Side-chain swaps in a minibinder against a Bacteroidales peptidase C39-like domain-containing protein

Target sequence: MNTQNANKFFGLPTLNEVSEAIHQGYADSCAIKSQEIVLNSIGIEVDEAVLRDEAIENGWYTPELGTPSDKVGSLLELHGLSVHQQLHGSPYNLVSELSKGHPVIVGVDSGELWNPGPDEIFEDLISGPRADHALIVGGIEFNDDFSSGWVNLIDPGTGELGVPYDLDQFADAWADSDNFMITFD

Starting binder sequence: MTEKQKAFILQLAREAAVEKIRFDRLDKIYGKLDTPEGKRFRTDNGAFQQILAFTEEMMREIQ

The predicted pose of the binder on its target:
């Protein structure tokens, strides 16, 4: 029987959760925490404190300055993943990874996602010209008549887990990094 | 559906159409190989087939 009234999604459906397990432990550690979440998602149990020490030792992260964009993914490689960093990520690139069960680290303009005001204004958490914040696309979802679509983000800056952002809003934020994305085999 | 969402789906459908040519060719080479490359191909092809089916359904809805 056709269930056309059910939402269609790739990857993670909307969860609308906030969790300390997702929240980065340092103001400048969004890329480290994003990599921790990816490693944990595939069964590699390591925490942010260990990863931060490893990144400092290797020169991939500098306290107070963050992670250079060309070093995002280096912790994944250290822990055995074959990593691909790219600009100009396409809808197909994103959806194909989610269809394989892989969360995708992306660079975004955090201002396009968050409204400054009584909430904190987040400073650049990734040093480099291509992105000011790293977070994870967990899923892409459409309602069953395709009248709306959204991404379900995992954001170490806010602790949000599977929180929906309009697809247009996400696309604008992602474009500010030239659609920067990290994938792995 | 907004015009930006329609553009996203159309881009995805266009990319899937281009990828179909590549996946059809690679399937003849790797589709049944019992190797790490064959397994990787079958995983990627599985994702491709889901995307193709999704875009075909979507194109029917927006036409």
């Amino acid at each position: 029987m056709n269930t056309q009234n059910a939402n269609k999604f790739f990857g993670l459906p909307t969860l609308n959760e906030v969790s300390e397990a997702i929240h980065q432990g340092y103001a400048d550690s969004c890329a480290i925490k994003s990599q921790e979440i990816v490693l944990n998602s595939i069964g590699i149990e390591v925490d942010e404190a260990v990863l931060r020490d490893e990144a400092i030792e290797n020169g991939w992260y500098t306290p107070e300055l963050g992670t250079p964009s060309d070093k995002v993914g280096s912790l994944l490689e250290l822990h055995g993943l074959s990593v691909h960093q790219q600009l100009h990520g396409s809808p197909y690139n994103l959806v194909s990874e989610l269809s394989k069960g892989h969360p995708v680290i992306v660079g975004v303009d955090s201002g396009e996602l968050w409204n400054p005001g009584p909430d904190e204004i987040f400073e650049d958490l990734i040093s480099g010209p291509r992105a000011d914040h790293a977070l994870i696309v967990g899923g892409i979802e459409f309602n069953d008549d395709f009248s709306s679509g959204w991404v379900n983000l995992i954001d170490p800056g806010t602790g949000e887990l599977g929180v929906p952002y309009d697809l247009d809003q996400f696309a604008d934020a992602w474009a500010d990094s030239d659609n920067f994305m990290i994938t792995f085999d | 559906m907004t015009e930006k969402q329609k553009a996203f789906i159309l881009q995805l459908a266009r990319e899937a159409a281009v990828e179909k040519i590549r996946f059809d060719r690679l399937d003849k080479i790797y589709g049944k190989l019992d190797t790490p490359e064959g397994k990787r191909f079958r995983t990627d092809n599985g994702a491709f087939q889901q995307i193709l089916a999704f875009t075909e359904e979507m194109m029917r809805e927006i036409q």

All structures and binding effects described here are computed predictions, and none has been measured.

1. Does the binder variant E15N gain or lose affinity for the target? It is predicted to lose a great deal relative to the starting design, which serves as the parent until a variant improves on it. In the binder's first helix, E15 hydrogen-bonds to target S90 and to the backbone of target Y92. Asparagine still touches Y92 but makes neither bond, probably because it is too short to reach.

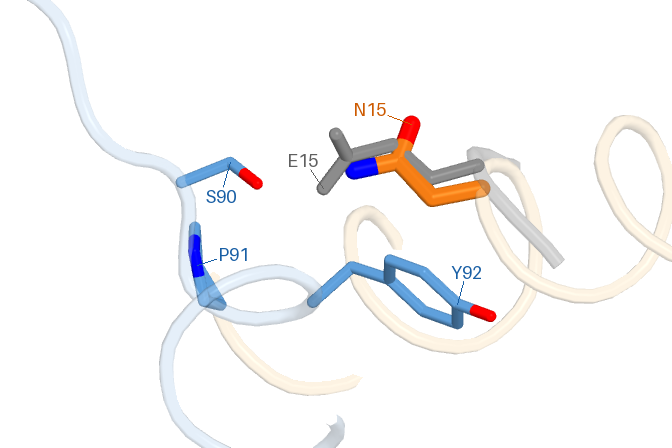
E15N beside target S90, P91 and Y92, with the old side chain in gray, the new one in orange and target residues in blue. Only one of the repeated predictions is pictured each time, with dashes for its possible hydrogen bonds; some don't hold up in repeat predictions, and the text doesn't count them.

2. Does A16L make the binder stick better? No, predicted binding is worse. A16, in the first helix, only grazes target Y92, whereas leucine rests against it. Meanwhile binder I51 loses its contact with Y92, and binder D44 its salt bridge to target K100. The larger side chain may disturb how its neighbors fit around the tyrosine.

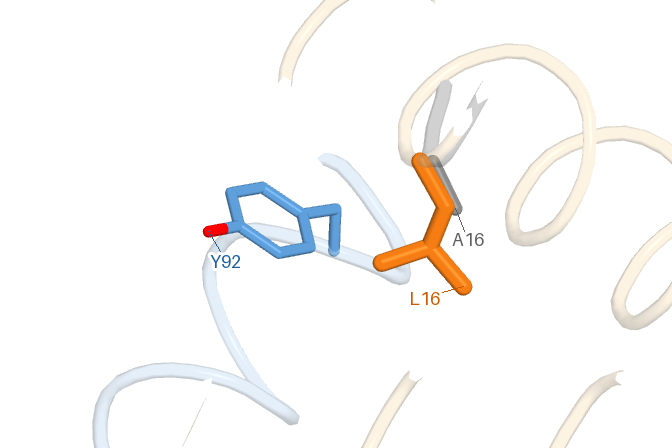
A16L shown with target Y92.

3. Is F8V a gain, a loss or neutral for binding? It is a predicted loss. From the first helix, F8 lies against target P91 and L167, while valine reaches only P91. The binder's D44 salt bridge also disappears. Both side chains are nonpolar, so this patch seems to need the size of the aromatic ring.

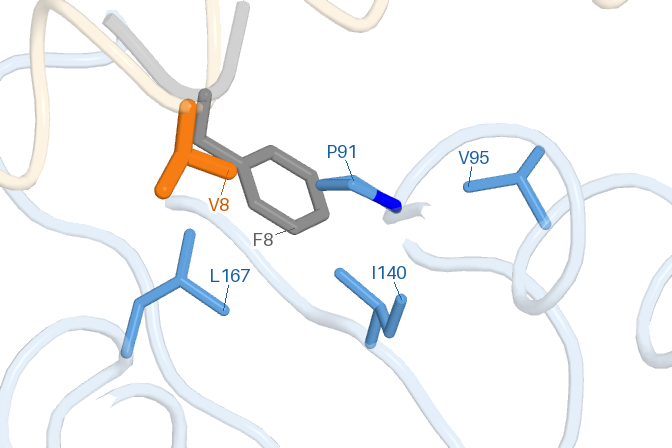
F8V among target P91, V95, I140 and L167.

4. Does affinity rise or fall with Q11I? Computed affinity falls. Glutamine and isoleucine both touch target P91 from the first helix, so the cause may lie elsewhere. Despite some added packing, binder M1 and E15 lose their hydrogen bonds to the backbones of target S147 and Y92, respectively, and binder D44 loses its salt bridge.

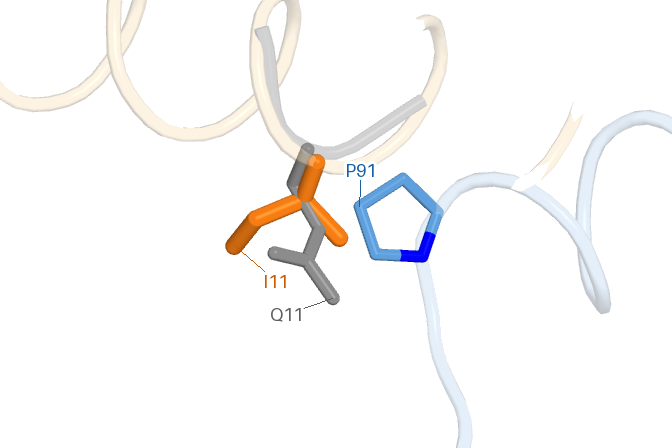
Q11I next to target P91.

5. Would K4Y give the binder a firmer hold? No, it weakens modelled binding. K4, early in the first helix, lies against target D168 and forms a salt bridge with target D172. Tyrosine touches target L167, D168 and A171 but gives up that bridge, and the one from binder D44 goes too. Broader packing apparently does not make up for lysine's fit beside these acidic residues.

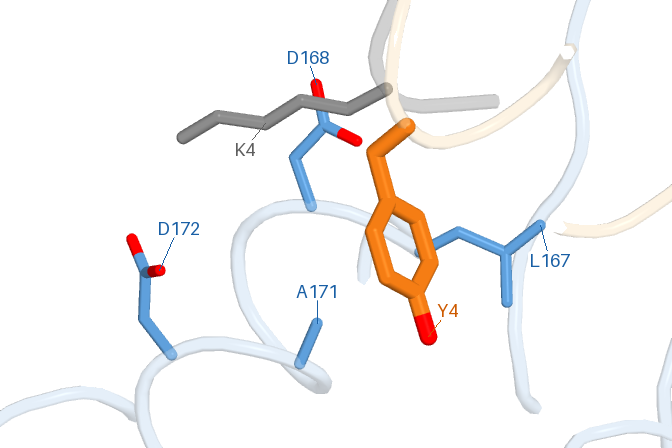
K4Y with target L167, D168, A171 and D172.

6. Should Q50I be labelled a gain, a loss or neutral? The prediction is neutral. Q50, in the binder's second helix, only brushes target F10 and S99, and isoleucine finds no lasting contact. There seems to be little here for this swap to remove or add, and the parent stays the same.

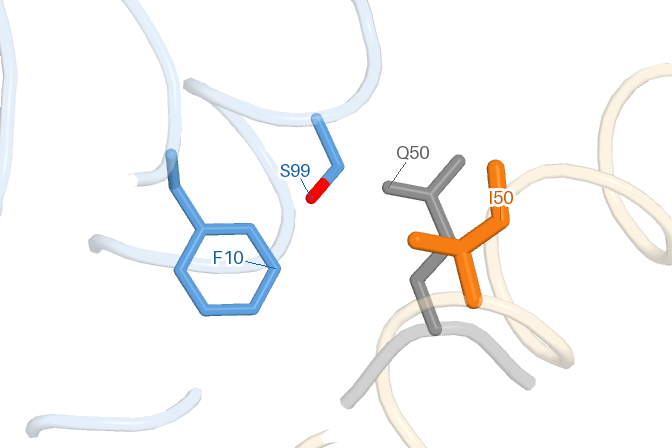
Q50I shown with target F10 and S99.

7. Does the A47H variant gain or lose affinity? It gains predicted affinity. A47, in the second helix, scarcely reaches target S96, S99 and K100, whereas histidine settles against S99 and K100. Its polar ring plausibly fills a gap along this polar stretch of target helix. Binder T2, I51 and M58 also add packing. The binder's D44 salt bridge is lost again, which suggests that its absence alone does not explain the earlier losses. A47H is carried forward in the new parent.

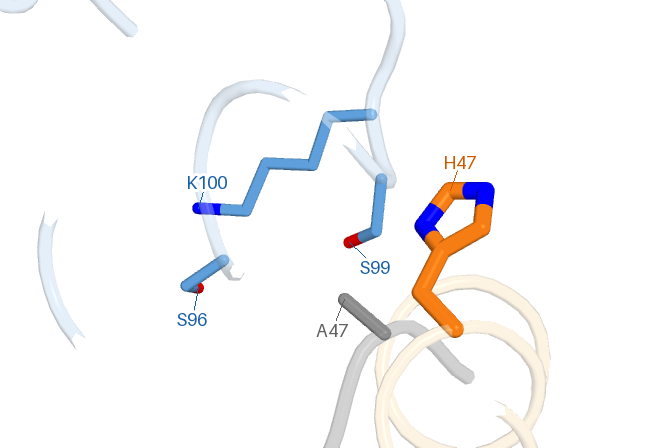
A47H beside target S96, S99 and K100.

8. Does adding K4R help this parent stick to the target? No, binding is expected to worsen. Arginine keeps both the contact with target D168 and the salt bridge to target D172, so the local contacts do not explain the result. Farther away, binder H47 gains a hydrogen bond to target S96, while binder E57 and M58 lose some packing. Positive charge alone appears insufficient at position 4.

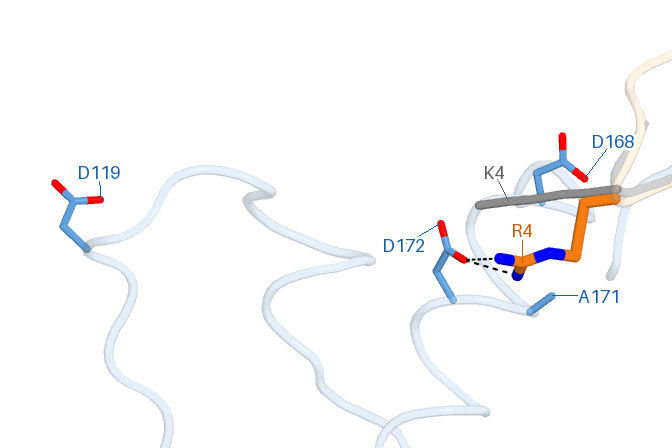
K4R with target D119, D168, A171 and D172.

9. Does E57R count as a gain, a loss or neutral? It is computed to be neutral. In the second helix, E57 forms a salt bridge with target K8 and lies against both K8 and target F146. Arginine keeps only the F146 contact. Since even reversing the charge makes little difference, the bridge probably contributes little.

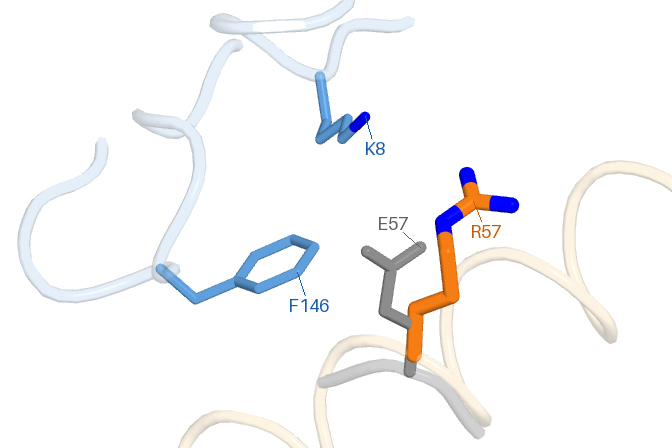
E57R beside target K8 and F146.

10. Is affinity gained or lost with E57L? Neither, as predicted affinity is about unchanged. Leucine has no charge to pair with target K8, but it still leans on target F146. Binder M1 also stops packing against target S147, with no evident net cost.

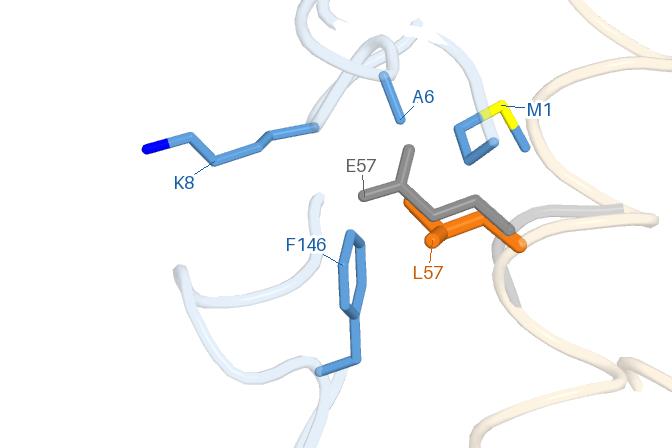
E57L with target M1, A6, K8 and F146.

11. Does H47S improve the binder's grip? No, it makes predicted binding worse. Serine retains histidine's contact with target S99 but no longer reaches target K100. With both alanine and serine ranking below histidine, the position seems to reward reach more than polarity alone. H47 stays in the parent.

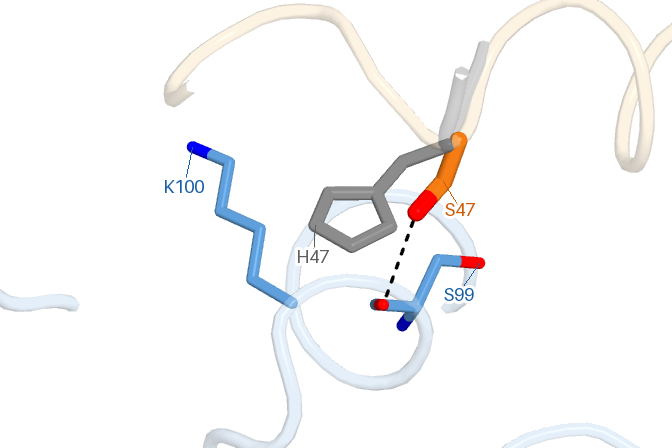
H47S next to target S99 and K100.

12. Which describes E57M: gain, loss or neutral? Its modelled effect is neutral. Methionine is long and flexible enough to touch target K8 and F146, as glutamate does, but it cannot form the salt bridge. This again suggests that the charge pair is dispensable.

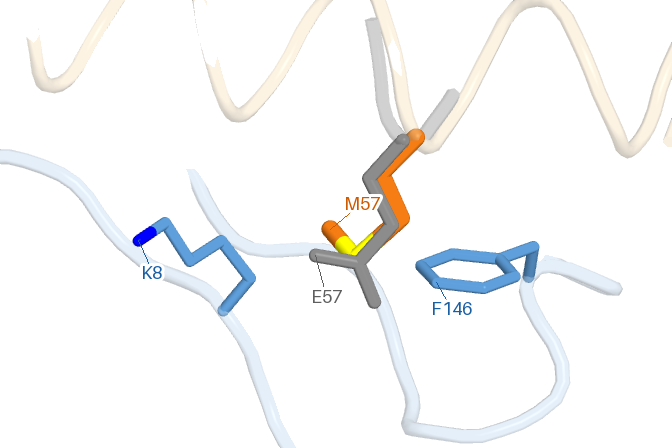
E57M shown with target K8 and F146.

13. Does E57D raise or lower affinity? Neither, since computed affinity stays roughly level. The shorter aspartate preserves the salt bridge to target K8 and the contact with target F146. Every residue tried at position 57 touches F146, which may be why they all fare alike. The parent keeps E57.

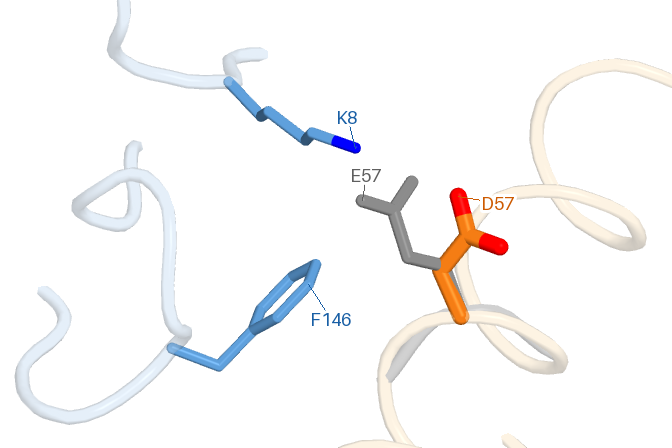
E57D alongside target K8 and F146.

14. Does A16L make the binder stick better now that the parent carries H47? No, predicted binding is far worse. In this parent, alanine already sits against target Y92. Leucine does too, but binder F48 loses its contact with that ring, and binder I9 and M1 lose packing against target F142 and S147, respectively. In both parents, extra bulk here appears to crowd a second-helix residue away from Y92.

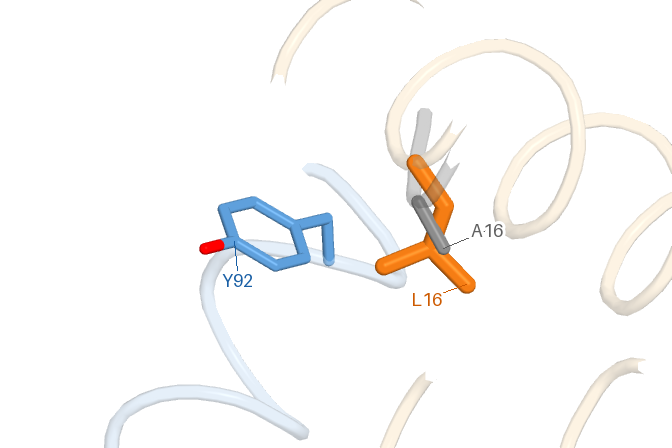
A16L in the H47 parent, beside target Y92.

15. Is I51N a gain, a loss or neutral? It is a large predicted loss. From the second helix, I51 nestles among target F10, Y92, V95, S96 and S99. Asparagine keeps V95 and hydrogen-bonds to S99 but loses the rest. Binder Q5 also loses its hydrogen bond to the backbone of target G149, and binder H47 and F54 lose some packing. A polar amide is probably a poor match for this largely hydrophobic site.

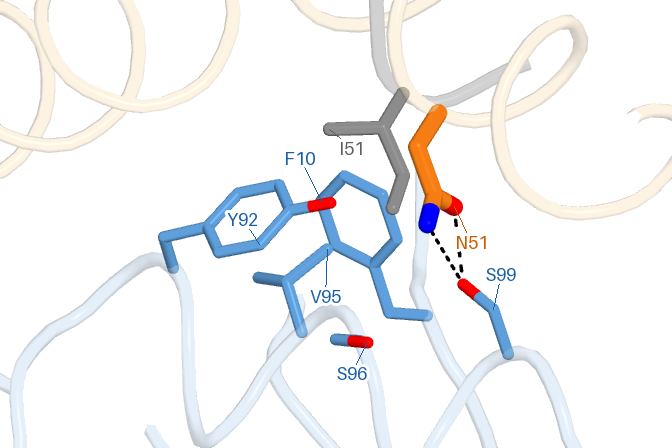
I51N among target F10, Y92, V95, S96 and S99.

16. Does the M58F variant gain or lose affinity? It is predicted to gain. M58, in the second helix, touches target F142 and F146, while phenylalanine touches only F146. Elsewhere, binder F8 picks up target V95 and binder Q50 picks up target M1. The local contacts do not explain the gain, though a rigid ring may suit the aromatic F146 better than a flexible chain does. M58F joins A47H in the parent.

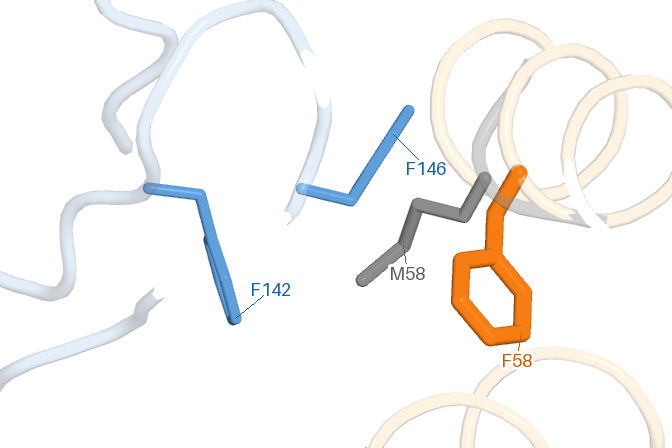
M58F with target F142 and F146.

17. Would M1K make the binder hold on more tightly? No, modelled binding weakens. Binder M1, in the opening loop, makes a backbone-to-backbone hydrogen bond with target S147. Lysine keeps that bond and adds packing against S147, so the contacts offer no clear reason for the loss. Methionine stays.

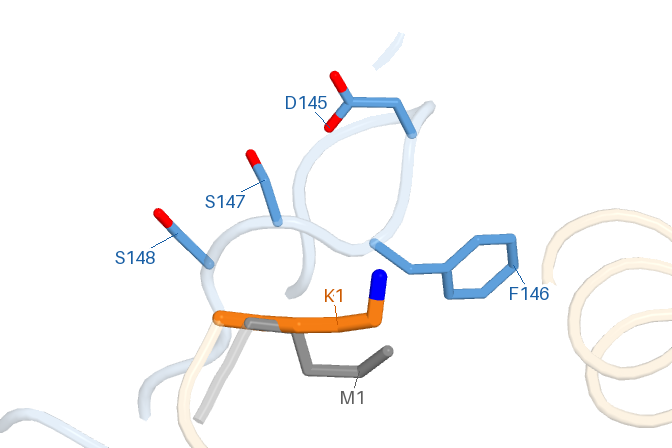
Binder swap M1K beside target D145, F146, S147 and S148.

The best design overall is A47H+M58F, which is predicted to bind far better than the starting design and has a confidently modelled interface.

Final binder sequence: MTEKQKAFILQLAREAAVEKIRFDRLDKIYGKLDTPEGKRFRTDNGHFQQILAFTEEFMREIQ

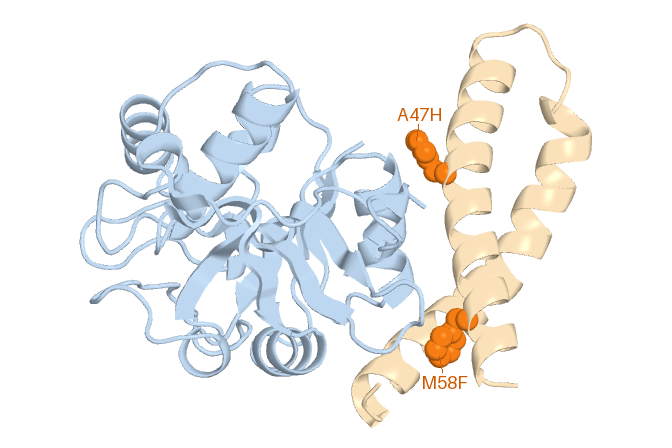
The whole final complex, with the target in pale blue, the binder in pale orange and the side chains changed by A47H+M58F as orange spheres.

Against this target, the predictions favor a hydrophobic core supplied by both binder helices. Binder F8, L12, F48 and I51 cover the surface around target P91, Y92 and V95, with a large ring preferred at position 8 and a nonpolar side chain at 51. Binder F54 and F58 set aromatic rings against target F146, although F54, like L12 and F48, is not varied here.

Around that core, the predictions favor polar side chains of the right reach: glutamate at binder position 15 for target S90 and the Y92 backbone, lysine at 4 for target D168 and D172, and histidine at 47 for target S99 and K100. They also favor keeping binder M1 and Q11, while positions 50 and 57 tolerate the swaps tried. The changes most worth avoiding, given their predicted cost in binding, are a shorter, uncharged side chain at 15, added bulk at 16 and a polar residue at 51.